Scientist: The target is the cellobiose-specific PTS system IIA component from Bacillota: MEGIELICFKMISHCGSAKSSFIESLEESRNGHFDKAQHLIRSGNDELTRGHKYHAELLTQEANNNLDAISLLLIHAEDQLMNTETVKIMAEEFLENYKMKSCSEVETV

The starting nanobody, numbered sequentially, is: EVQLVESGGGLVQAGGSLRLSCVASGIIIEDNLVAWYRQPPGNERDWVATIFLDLIGYADSVKGRFTVSRDNAKNTLYLQMNSLEPEDTATYYCWDNRNNIWGQGTLVTVSS

Predicted starting complex, target first:
Amino acid sequence: MEGIELICFKMISHCGSAKSSFIESLEESRNGHFDKAQHLIRSGNDELTRGHKYHAELLTQEANNNLDAISLLLIHAEDQLMNTETVKIMAEEFLENYKMKSCSEVETV
Amino acid sequence: EVQLVESGGGLVQAGGSLRLSCVASGIIIEDNLVAWYRQPPGNERDWVATIFLDLIGYADSVKGRFTVSRDNAKNTLYLQMNSLEPEDTATYYCWDNRNNIWGQGTLVTVSS
């Protein structure tokens, strides 16, 4: 397995790892473990950054006319990257929401 | 409910072989992107191999030594590991991309 297919599998693998970290951070945020949640978001971001580096390789291959045809694997790699970006946004927003909820409860009391 | 159950791990000498199994329920392995990952002691989980439709991909560190396959009748994913090295020591996980579900893992220890 070489070239474009390997790049796609590496993108998907890094996205899977990133998504797991972001999903775990949602659970930690809900349970009030904000420092752990932040660490998980950072870890997920590191993995997502690696996924984007492979995406940049894919774009370079397209610019060099090295993409023969659009395949189901190529489409899947792209949708996984975008899907993982969405999960990241949700994890960040929920962390802030739970932190503000905790702070608001303290102010009210 | 989607469930993945790994088995086949154990202690093996360097140069040896093991075959891991991942039995799935709640999904059809043939229709999904499924993968093997491994987590060496004290390290993060690393990608090992993926099968999707007719396509199979391997990490460079295992290429030529590991083979992924599936048995659609048993809804089971396999990892045949040959020429094992101490660096292959890890807990091996099966992963379902669609649901982002992991199995509980099976420990492989390769002694020198």
């Amino acid at each position: 397995m070489e070239g474009i297919e390997l790049i796609c599998f590496k993108m998907i693998s890094h996205c899977g790892s990133a998504k797991s970290s972001f999903i775990e951070s949602l659970e930690e945020s809900r349970n009030g473990h904000f420092d752990k949640a932040q660490h998980l978001i950072r870890s997920g971001n590191d993995e997502l950054t690696r996924g984007h580096k492979y995406h940049a390789e894919l774009l370079t291959q397209e610019a060099n006319n090295n993409l023969d045809a659009i395949s189901l694997l190529l489409i899947h790699a792209e949708d996984q990257l975008m899907n993982t970006e969405t999960v990241k946004i949700m994890a960040e927003e929920f962390l802030e929401n739970y932190k503000m909820k905790s702070c608001s409860e303290v102010e009210t009391v | 409910e989607v469930q993945l159950v790994e088995s086949g791990g154990g202690l093996v000498q360097a140069g040896g072989s093991l075959r891991l199994s991942c039995v799935a329920s709640g999904i059809i392995i043939e229709d999904n992107l499924v993968a093997w990952y491994r987590q060496p002691p004290g390290n993060e989980r690393d990608w090992v191999a993926t099968i999707f439709l007719d396509l199979i991909g391997y990490a460079d560190s295992v290429k030529g030594r590991f083979t992924v396959s599936r048995d659609n009748a048993k809804n089971t994913l396999y990892l045949q590991m040959n020429s094992l090295e101490p660096e292959d020591t890890a807990t091996y996980y099966c992963w379902d991309n669609r649901n982002n579900i992991w199995g509980q893992g099976t420990l492989v220890t390769v002694s020198s």

Colleague: Every structure and binding effect here is a computed prediction, with nothing measured.

Scientist: What does L33M do in the binder's CDR1?

Colleague: The modelled interface deteriorates. Leu33 rests against the target's Ile12, whereas with the more flexible methionine the binder cannot be placed reliably, so the cause is unclear.

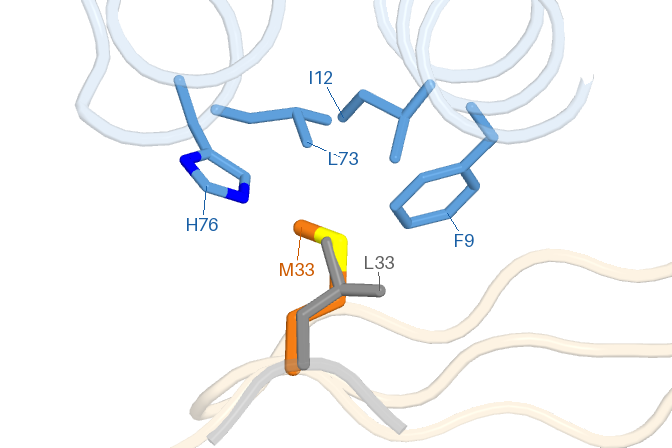
L33M near target Phe9, Ile12, Leu73 and His76, with the old side chain gray, the new orange and target residues blue. Only one of the repeated predictions is pictured each time, with dashes for its possible hydrogen bonds; the text counts only contacts that most of the models share.

Scientist: And G57F, in CDR2?

Colleague: That also makes the modelled interface deteriorate. Gly57 only grazes the target's Met1 and Phe9. The variant has no dependable binding geometry, though a ring may simply not fit there.

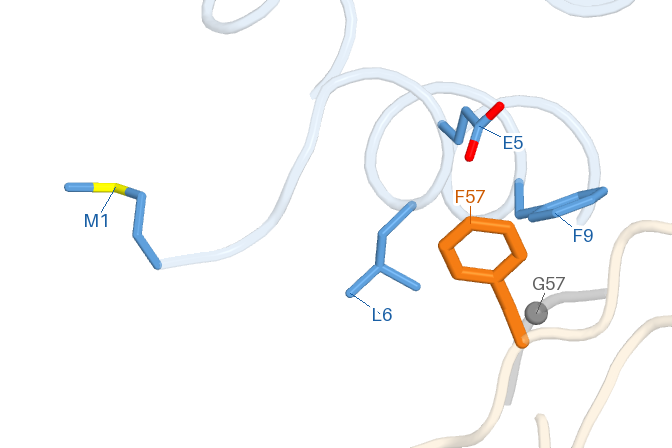
G57F with target Met1, Glu5, Leu6 and Phe9.

Scientist: What about L55R, in the same loop?

Colleague: The modelled interface improves greatly. Leu55 touches the target's Met1, Phe9 and Leu73. Arginine keeps the latter two and trades Met1 for a salt bridge with Glu5, its long chain and charged tip apparently suiting a greasy patch with an acidic edge. Binder Glu44 also gains a salt bridge to target Arg50. This becomes the parent sequence.

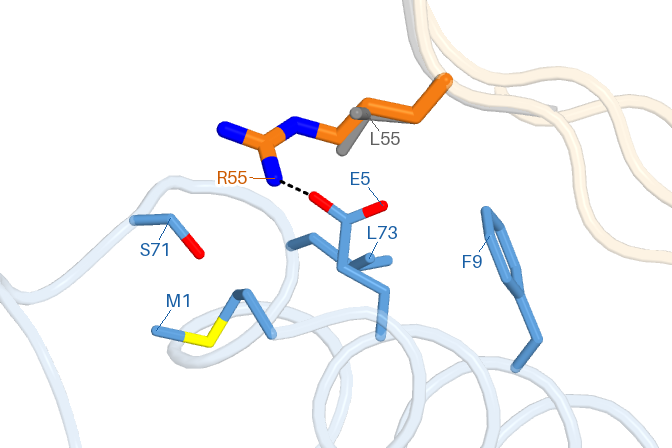
L55R with target Met1, Glu5, Phe9 and Leu73.

Scientist: How does N97T fare in CDR3?

Colleague: The modelled interface deteriorates sharply. Asn97 hydrogen-bonds to the target's His76 and Gln80. Threonine may be too short to reach them, but the predicted complex is too uncertain to tell.

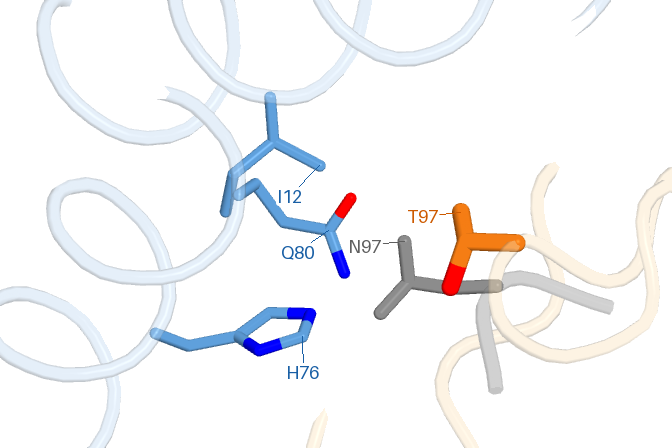
N97T with target Ile12, His76 and Gln80.

Scientist: And N100Y, further along that loop?

Colleague: Here too the modelled interface deteriorates badly. Asn100 lies against the target's Lys19. Tyrosine leaves no trustworthy arrangement to inspect, so crowding by its ring is only a guess.

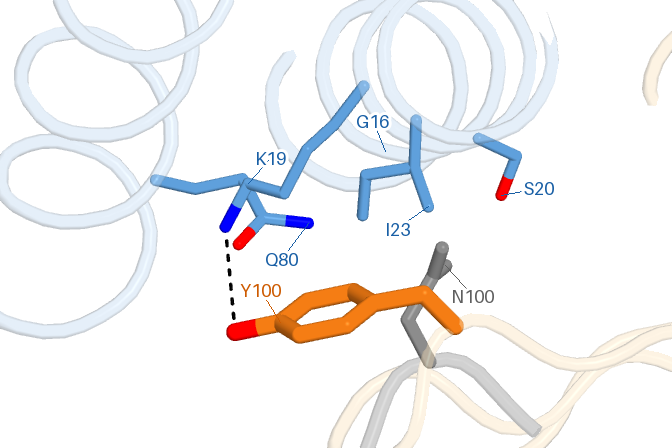
N100Y with target Lys19, Ser20 and Ile23.

Scientist: What happens with T50M in CDR2?

Colleague: The modelled interface improves. Thr50 touches only the target's Phe9, while methionine also reaches Ile12 and Ser13. The longer, nonpolar chain probably fills space along that helix. M50 joins R55 in the parent sequence.

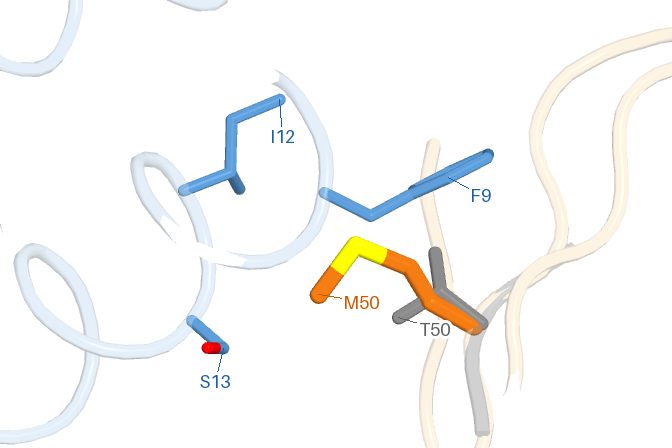
T50M with target Phe9, Ile12 and Ser13.

Scientist: What about F52I nearby?

Colleague: With isoleucine, the modelled interface deteriorates. Phe52 sits against the target's Leu72 and Leu73, but its replacement merely brushes Phe9 and Leu73, and binder Arg55 loses contact with Phe9. The broad ring seems to cover this hydrophobic patch better.

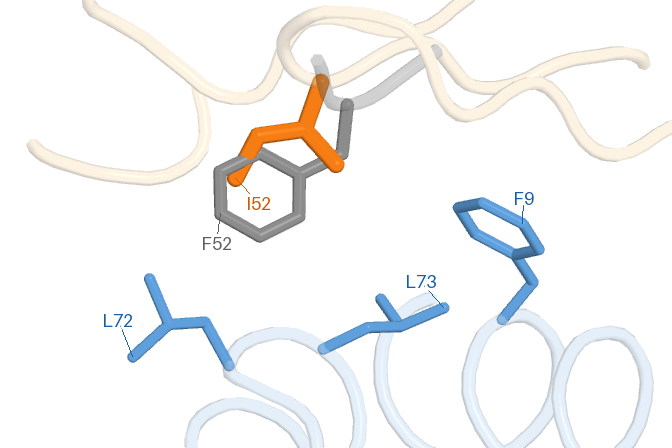
F52I with target Phe9, Leu72 and Leu73.

Scientist: Suppose the arginine is trimmed, with R55A?

Colleague: The modelled interface deteriorates. Of the target's Glu5, Phe9 and Leu73, alanine touches only Phe9. Reach and charge disappear together, so either could explain it.

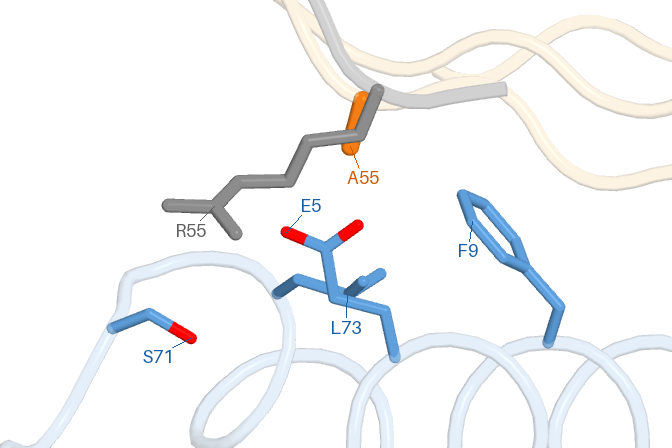
R55A with target Glu5, Phe9 and Leu73.

Scientist: And a larger nonpolar residue, R55I?

Colleague: The modelled interface deteriorates steeply. Isoleucine touches all three of those target residues but cannot form the salt bridge, and another, between binder Asp60 and target Lys10, disappears too. Contact alone appears insufficient.

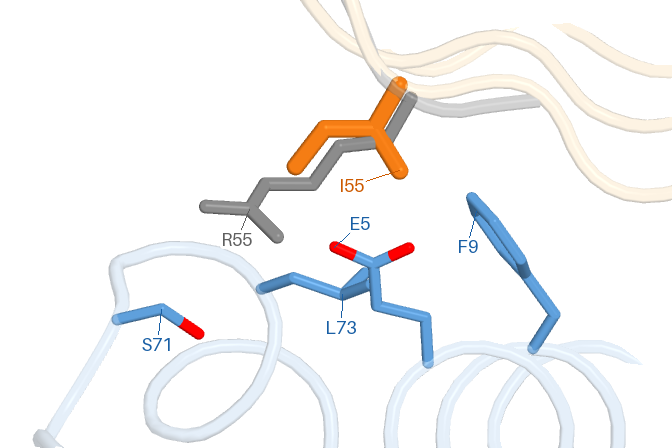
R55I with target Glu5, Phe9 and Leu73.

Scientist: Back in CDR1, what does L33F do?

Colleague: It causes the modelled interface to deteriorate. Phenylalanine keeps leucine's contact with target Ile12 and adds Leu73 and His76, but binder Phe52 loses Leu73. The two rings may compete for one surface.

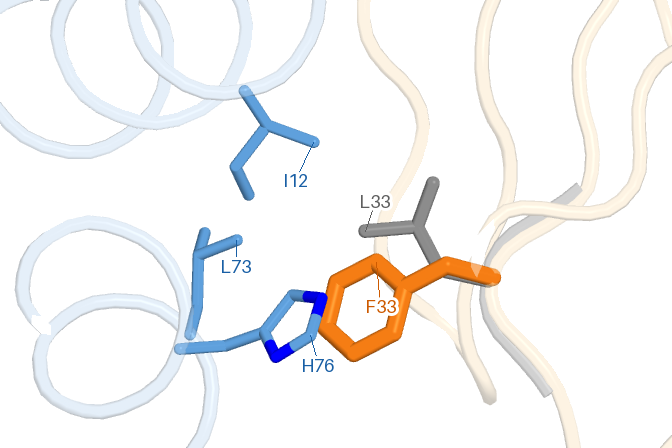
L33F with target Ile12, Leu73 and His76.

Scientist: And L33Y?

Colleague: Again the modelled interface deteriorates. Tyrosine extends beyond the target's Ile12 to Phe9, Leu73 and His76, while binder Phe52 loses both Leu72 and Leu73. New contacts seemingly come at a neighbor's expense.

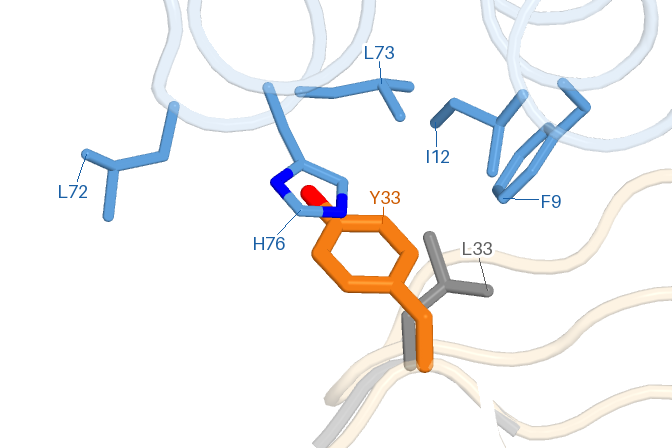
L33Y with target Phe9, Ile12, Leu72, Leu73 and His76.

Scientist: What if R55L restores the original leucine?

Colleague: The modelled interface deteriorates. Leucine retains the target's Phe9 and Leu73 but gives up Glu5, suggesting that the charge pairing still matters with Met50 present in the binder.

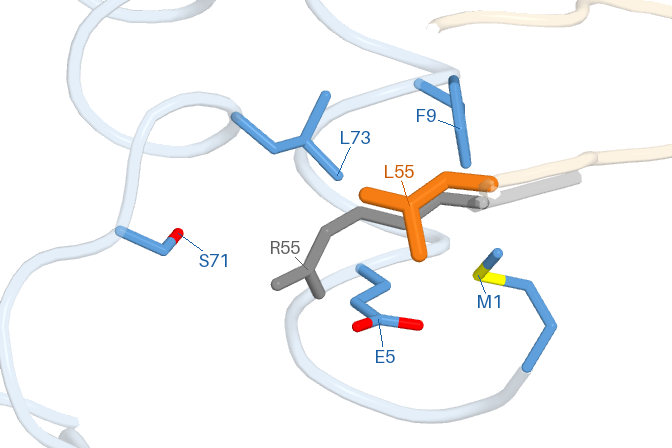
R55L with target Glu5, Phe9 and Leu73.

Scientist: How about N100H in CDR3?

Colleague: The modelled interface deteriorates with this mutation. Asn100 now touches the target's Lys19 and Ile23. Histidine keeps both and adds Ser20, hydrogen-bonding to its backbone, while binder Leu33 gains target His76. These contacts don't account for the outcome.

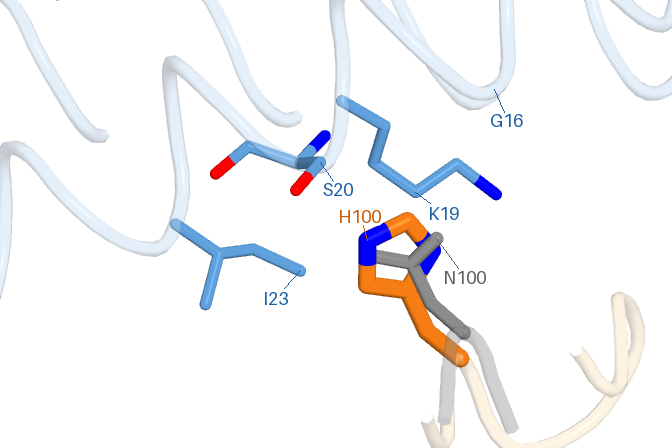
N100H with target Lys19, Ser20 and Ile23.

Scientist: What does R55V give?

Colleague: The modelled interface deteriorates markedly. Valine touches target Glu5 and Phe9 but loses Leu73 and the salt bridge, and binder Asp60 again loses its bridge to target Lys10. Both valine and isoleucine cost more than alanine or leucine, so branching next to the backbone may be an added burden.

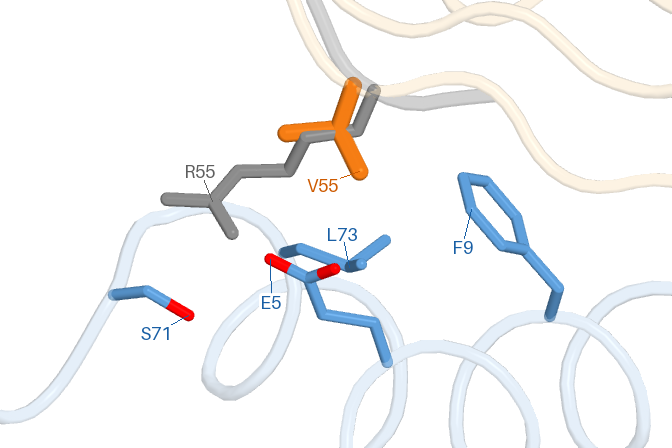
R55V with target Glu5, Phe9 and Leu73.

Scientist: And G57T in CDR2?

Colleague: The modelled interface deteriorates severely. Gly57 lightly touches the target's Phe9, and with threonine the binder's placement becomes uncertain. As phenylalanine was also unfavorable, the position may need glycine's small size or backbone freedom.

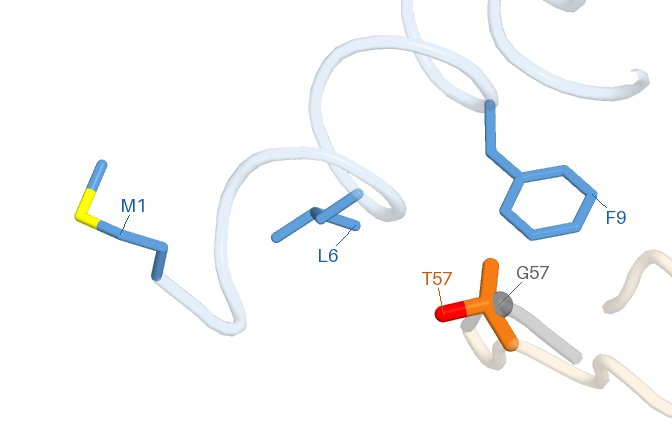
G57T with target Met1, Leu6 and Phe9.

Scientist: What about R55K?

Colleague: The modelled interface is essentially unchanged. Like arginine, lysine lies against the target's Glu5, Phe9 and Leu73 and forms the salt bridge, suggesting that a long, positive side chain is what counts. The parent sequence keeps arginine.

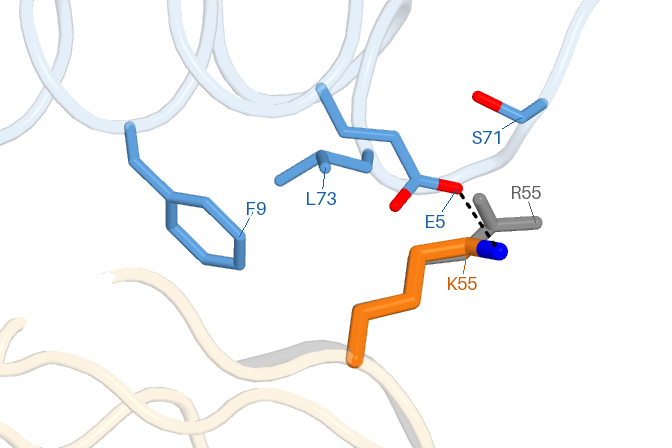
R55K with target Glu5, Phe9 and Leu73.

Scientist: And N97E in CDR3?

Colleague: The modelled interface improves. Asparagine hydrogen-bonds to target His76 and Gln80; glutamate keeps the His76 bond and rests against both. Binder Phe52 gains His76, although Trp95 loses target Ile12 and Asn100 loses target Lys19. The longer polar chain may fit this helix better, and the mutation enters the parent sequence.

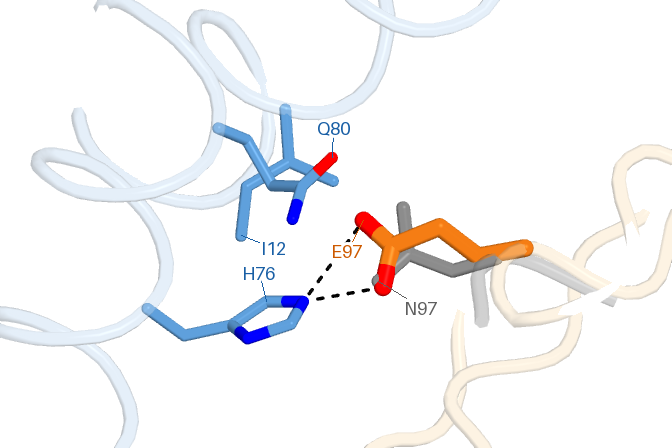
N97E with target Ile12, His76 and Gln80.

Scientist: Which design is best overall?

Colleague: The one carrying T50M, L55R and N97E, whose modelled interface is confidently predicted and greatly improved over the start: EVQLVESGGGLVQAGGSLRLSCVASGIIIEDNLVAWYRQPPGNERDWVAMIFLDRIGYADSVKGRFTVSRDNAKNTLYLQMNSLEPEDTATYYCWDERNNIWGQGTLVTVSS

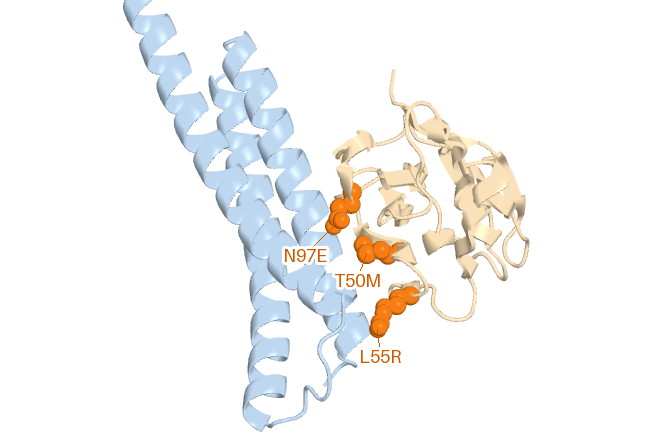
The final complex, with the target pale blue, the binder pale orange and side chains differing from the start as orange spheres.

Scientist: So what does this target want from a binder?

Colleague: The predictions favor hydrophobic cover for its Phe9, Ile12, Leu72 and Leu73, supplied by binder Leu33, Met50 and Phe52. They favor arginine or lysine at binder position 55, facing target Glu5, and glutamate at 97, facing target His76 and Gln80. The binder's framework adds Trp47 against Phe9, hydrogen bonds from Tyr37 and Trp102 to target Ser13 and Ser20, and salt bridges from Glu44 and Asp60 to target Arg50 and Lys10, though none of these was varied.

On the binder, the predictions argue against replacing Gly57, rings at 33 or 100, methionine at 33, isoleucine at 52, threonine at 97, and nonpolar residues at 55, especially valine or isoleucine.